# Changing a minibinder against a FAR1-related protein

A tryptophan on a helix marks the binding site on the target, Protein FAR1-RELATED SEQUENCE from Brassica, and a second one lies on the strands that complete the site. All structures and binding outcomes here are computer predictions, not measurements.

Target: MKEPVEEQCRRLYTLTVFRIFQNELVQSYNYLCLKTHEEGAVSRFWVRKESEKHAVTFSASNLSSSCSCQMFEHEGVLCRHILKVSRDLKALMVWSLREAASKYIEFGTSSLEKYKLAYEIMREGGKKLCCQR

Starting binder: DEEREAEELRYKIQALINKAFQILPSKNGPEYGKNEPSSEIADRIFDFKEELEKAKSFKELKDVLERFLDFVEKNFSKEDLAKIKKALA

Predicted complex (target, then binder):
Amino acid sequence: MKEPVEEQCRRLYTLTVFRIFQNELVQSYNYLCLKTHEEGAVSRFWVRKESEKHAVTFSASNLSSSCSCQMFEHEGVLCRHILKVSRDLKALMVWSLREAASKYIEFGTSSLEKYKLAYEIMREGGKKLCCQR
Amino acid sequence: DEEREAEELRYKIQALINKAFQILPSKNGPEYGKNEPSSEIADRIFDFKEELEKAKSFKELKDVLERFLDFVEKNFSKEDLAKIKKALA
């Protein structure tokens, strides 16, 4: 049987890490970020609050991120800078899909033949995206 | 609806600001590998990013767009301005 003290320490450690993460999340709303570079699946961002500046790198191919502050490497918690970038990226993903869909609709309504093709492709794609419970 | 139109305008302005920021290192020299922006122009682009995030209404967003386009016209070459404006399309 495992020692109760070890289990208590793990719970306290988990709570401590969670509270550090909560603070990082709250602080992330105080930052601004702009994309400086994009090459293939790798994007780089400049993250700033007043005079504080950090570089965040995100790779879409392996869904990894890093920040020049190195908080994750040292403390195992995503930093406020990465959290800001992640939030902006999600918003950009939504916008990007909306823009692509708008262009798709323009092409798909240019003739009846294109409409039928576009509808079938969209229906099949939608099935792949939607089918999970 | 008006909320959807404002959201669309917001992301168009975001694309313009991102493009202007990405171009900035190329105007300062041949060393693309560093990816460090010029401090003065970069700071002003960040000010526009802050204004964009604070804007709530369609009218406020239009004001940000107009002022940003004026800023780009005054601070970027005609060639770079054309590249930035492509993000609007």

The binder's first helix reaches the target's W95 and its strand residues L34, T36 and W46. Its second helix crosses the target's L32, L34, W46 and R48. Each round changes the incumbent, the best design so far, and is compared with it.

## Round 1: A89H

Is A89H expected to enhance or reduce affinity? Neither, so the incumbent stays. The binder's last residue makes no lasting target contact as alanine or histidine. Elsewhere, binder E7 loses its salt bridge to target R98, at no evident cost.

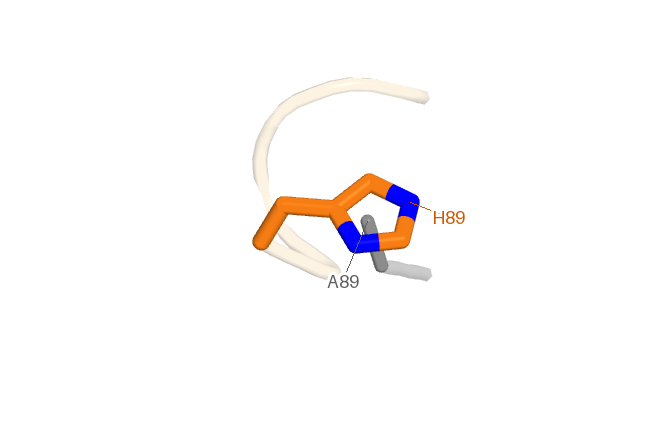
A89H has no target residue near enough to draw; in these close-ups the old side chain is gray, the new one orange and target residues blue. These views use one predicted model apiece and draw its polar contacts as dashes; a bond that most other predictions lack is treated as absent in the text.

## Round 2: F21Y

Does the F21Y variant gain or lose predicted affinity? Neither, and F21 remains. Both rings lie against the target's L34, T36 and W46 from the first helix. This largely nonpolar patch seems to tolerate the added hydroxyl without rewarding it.

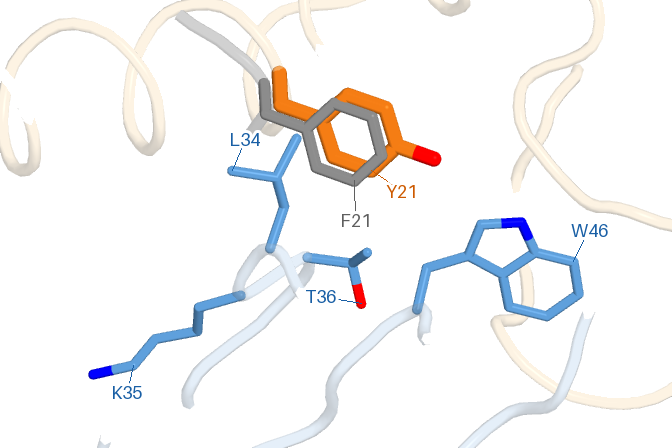
F21Y with target L34, K35, T36 and W46.

## Round 3: E8R

True or false: E8R weakens predicted binding. False, it strengthens it, and the variant becomes the incumbent. Both side chains rest on the target's W95, but arginine adds a salt bridge to its E99. Putting a positive charge beside that acid probably explains the gain.

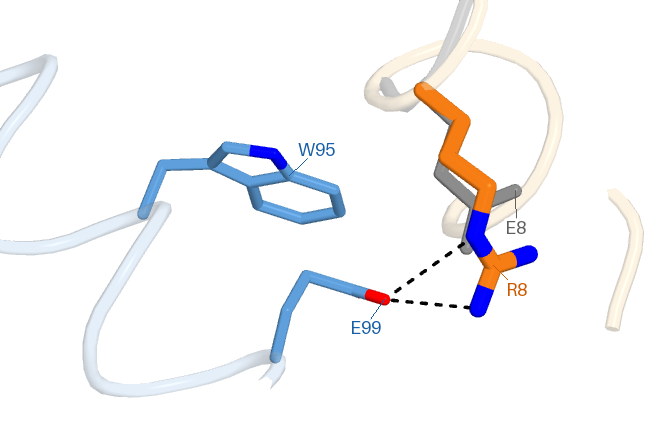
E8R with target W95 and E99, the old binder overlaid on the new pose.

## Round 4: P30G

Would P30G tighten or loosen the modelled grip? Neither, likely, and it is set aside. Proline and glycine at this loop position both lack a stable contact with the target.

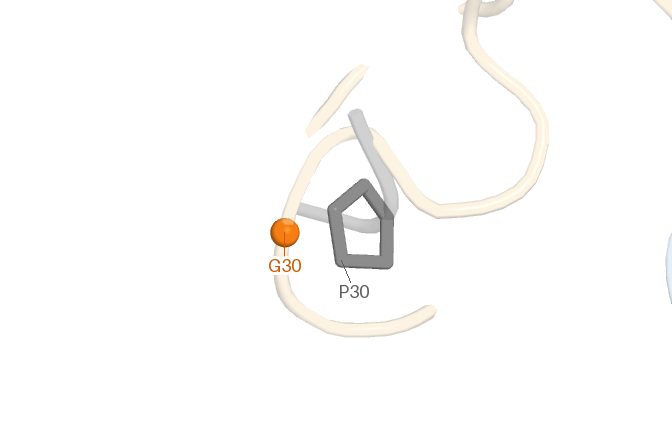
P30G, with no target residue near enough to draw.

## Round 5: R4M

Is R4M expected to raise or lower affinity? Neither; the incumbent holds. Near the start of the first helix, arginine forms a salt bridge with target E99 and a hydrogen bond with S102. Methionine gives these up to lie against W95, apparently an even trade of polar for nonpolar contact.

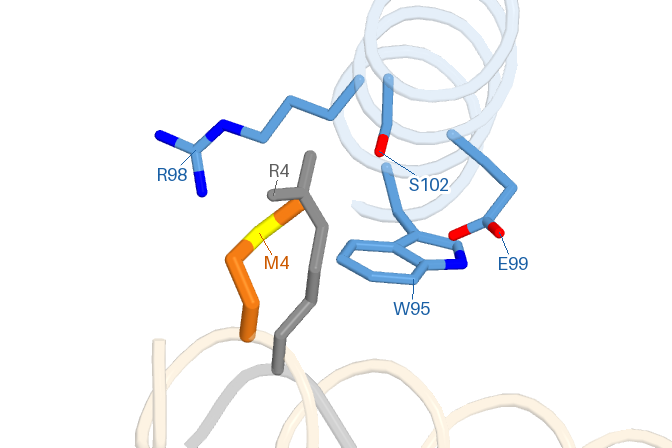
R4M with target W95, R98, E99 and S102.

## Round 6: R4M and P25I

Does a variant with R4M and P25I gain or lose affinity? It is predicted to gain, and both changes carry forward. M4 again meets the target's W95, while I25 reaches its T36, which proline does not. Since R4M alone is neutral, the gain points to P25I or the pairing. Isoleucine offers more nonpolar surface and may suit the end of the first helix better.

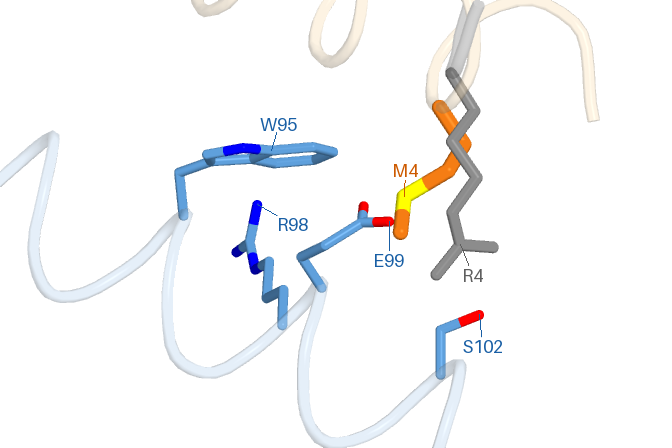
R4M with target W95, R98, E99 and S102.

## Round 7: P30G

True or false: on this incumbent, P30G makes a weaker predicted binder. False, it makes a stronger one, which takes over. The glycine backbone now hydrogen-bonds to target W46, and binder Y32 settles against target K53. The same change is neutral in round 4, so a freer loop may help only alongside the newer residues, perhaps nearby I25.

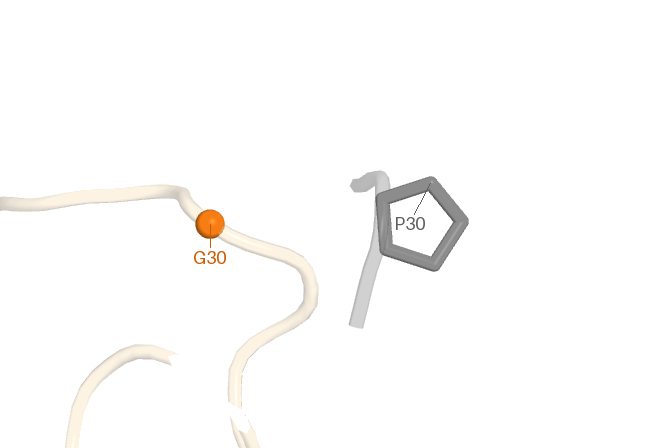
P30G, the old binder overlaid on the new pose, with no target residue near enough to draw.

## Round 8: R8M, G30L, E31F and D47E

Would R8M, G30L, E31F and D47E together tighten or loosen the predicted grip? Loosen it greatly, so all are dropped. The variant has no reliable pose from which to read contacts. It removes binder R8's charge beside target E99, adds bulk to the loop near target W46 and lengthens the acid paired with target R48. Any of these could contribute.

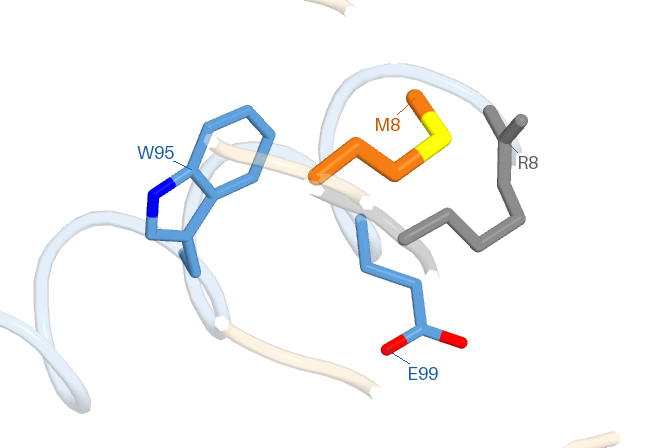
R8M with target W95 and E99.

## Round 9: M4K, I25L, K49I and E50A

Are M4K, I25L, K49I and E50A expected to enhance or reduce affinity? To reduce it sharply, and the incumbent stands. K4 exchanges packing on target W95 for a hydrogen bond to S102, while L25 still meets T36. In the second helix, I49 keeps contact with target L32 and L34 but cannot pair with D88, and A50 only grazes L32. The losses may add up, but none is isolated.

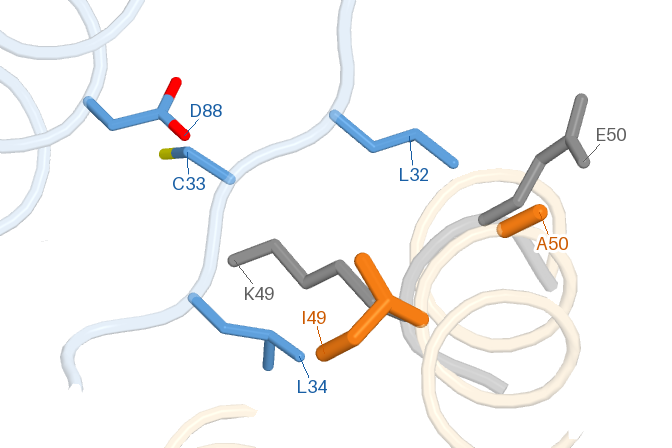
K49I and E50A with target L32, C33, L34 and D88.

## Round 10: E7M and K49A

With E7M and K49A, is predicted affinity gained or lost? Neither, and the pair is not kept. Methionine lies on target W95 as glutamate does. A49 still touches target L34 but loses L32 and the D88 salt bridge. That bridge therefore looks dispensable, unless M7 offsets its loss.

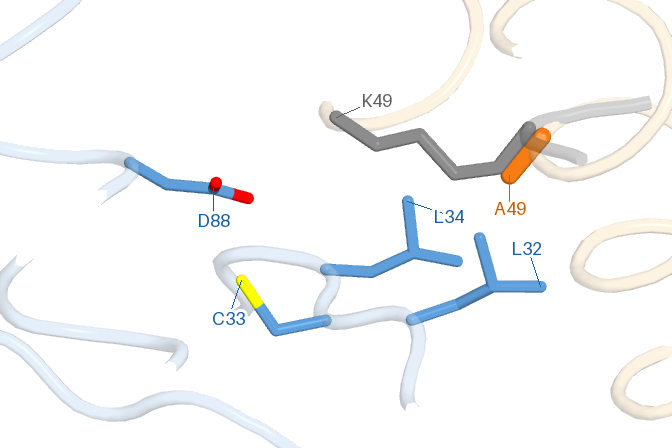
K49A with target L32, C33, L34 and D88.

## Round 11: S38D

True or false: S38D weakens modelled binding. False; it barely shifts, and S38 stays. Neither residue at this second-helix position engages the target consistently, so the new charge appears to matter little.

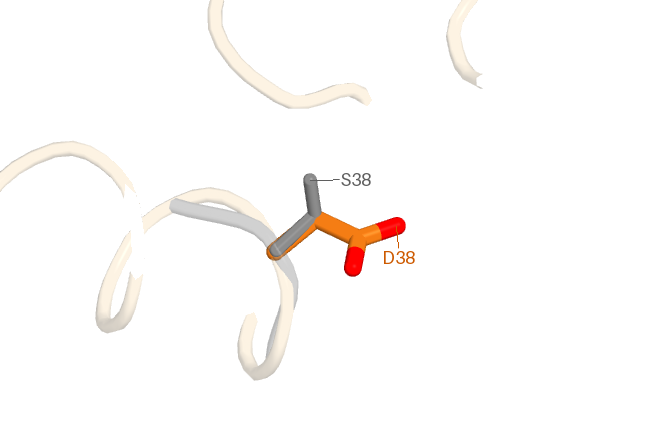
S38D, with no target residue near enough to draw.

## Round 12: E7A

Would E7A tighten or loosen the computed grip? Loosen it, so E7 is retained. Alanine still touches target W95, leaving the cause uncertain. Glutamate and, in round 10, methionine both serve here, which suggests that a longer side chain covers the ring better, whatever its charge.

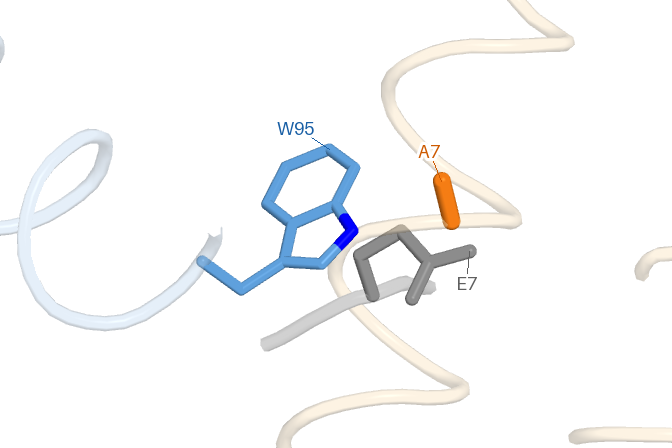
E7A with target W95.

## Round 13: D43Q

Is D43Q expected to enhance or reduce affinity? To reduce it, and it is discarded. From the second helix, aspartate forms a salt bridge with target R48, which neutral glutamine merely brushes. Binder I25 also leaves target T36. The lost charge pair is the likeliest cause, and new contacts from binder Y32 do not make up for it.

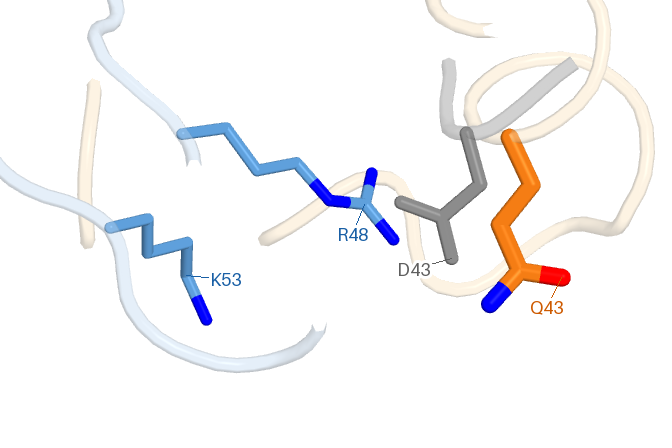
D43Q with target R48 and K53.

## Round 14: E2K, I17L, L24V and K27R

Does combining E2K, I17L, L24V and K27R gain or lose affinity? The prediction is a gain, giving a new incumbent. All four lie in the first helix: positions 2, 24 and 27 have no persistent target contact, and L17 touches target L34 less than isoleucine does. Elsewhere, binder N18 meets target K35 and binder D43 adds a salt bridge to target K53, while binder K49 loses its bridge to D88. The benefit may be indirect, and no single change can be credited.

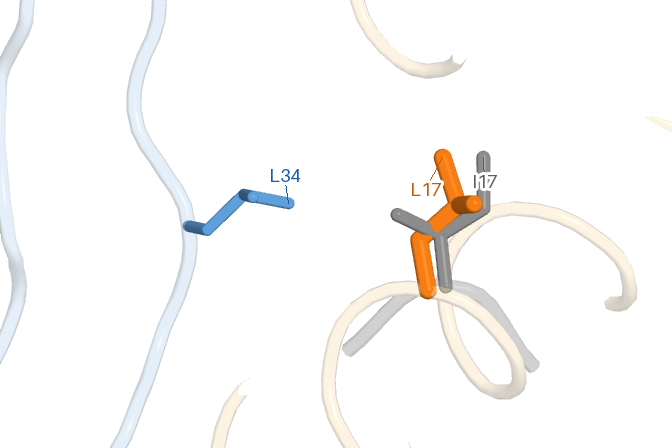
I17L with target L34.

## Round 15: L65M

True or false: L65M lowers predicted affinity. False; it hardly moves, and the incumbent remains. This third-helix position stays clear of the target with either nonpolar side chain.

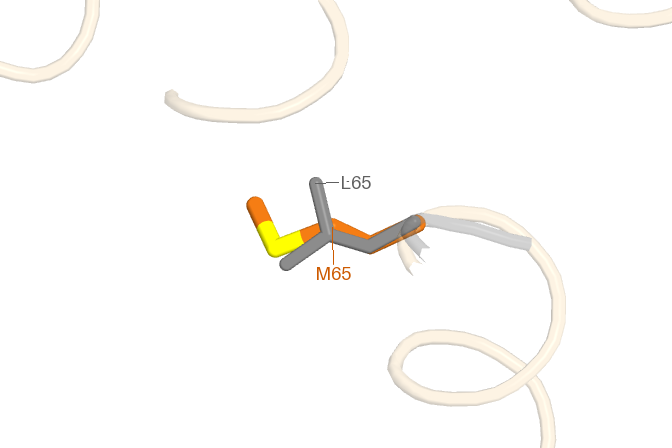
L65M, with no target residue near enough to draw.

## Round 16: F21Q, Q22Y, D43P and D47F

Would F21Q, Q22Y, D43P and D47F tighten or loosen the modelled grip? Loosen it drastically, and none is kept. No dependable pose emerges. The binder loses its ring on target L34, T36 and W46, gains bulk beside T36, and gives up both acids facing R48. Proline may also distort the second helix, but the blame cannot be divided.

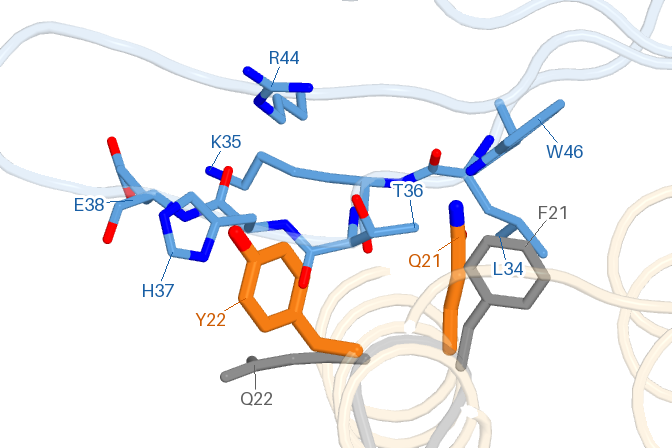
F21Q and Q22Y, overlaid on the earlier design's pose, with target L34, K35, T36, H37, E38, R44 and W46.

## Round 17: E66D

Is E66D expected to enhance or reduce affinity? Neither, so E66 stays. The change shortens a third-helix acid that forms no regular contact with the target in either version.

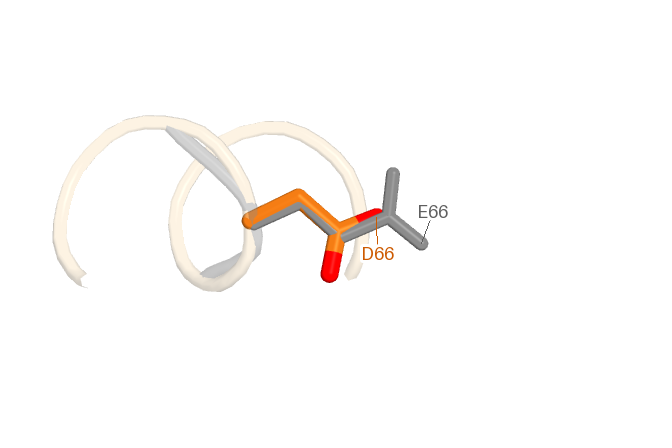
E66D, with no target residue near enough to draw.

## What the target wants

The best design is the incumbent from round 14, carrying E2K, R4M, E8R, I17L, L24V, P25I, K27R and P30G. Its predicted binding is far better than the starting binder's, and its interface is modelled with confidence.

Best design: DKEMEAERLRYKIQALLNKAFQIVISRNGGEYGKNEPSSEIADRIFDFKEELEKAKSFKELKDVLERFLDFVEKNFSKEDLAKIKKALA

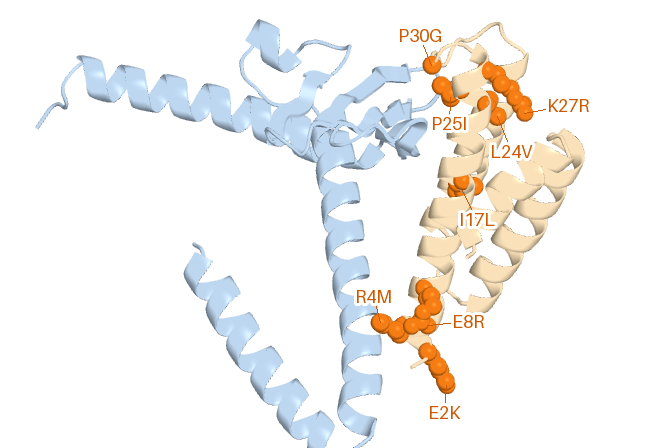
The final complex, with the target pale blue, the binder pale orange and side chains that differ from the start as orange spheres.

At the target's W95, the predictions favor a cover of long or aromatic side chains, supplied by binder M4, E7, R8 and Y11, with a positive charge at position 8 to meet target E99.

On the strands, they favor aromatic and nonpolar packing. Binder position 21 takes phenylalanine or tyrosine against target L34, T36 and W46, and I25 adds contact with T36. Binder F46, never varied, spans the target's L32, L34, W46 and R48. The target's basic R48 and K53 suit an acid at binder position 43, with D47 also pairing with R48. Glycine at binder position 30 helps in the right background.

The predictions argue against shrinking position 7 to alanine, neutralizing position 43 or replacing several interface residues at once as in rounds 8, 9 and 16. The changes tried at binder positions 38, 65, 66 and 89, off the interface, make little predicted difference.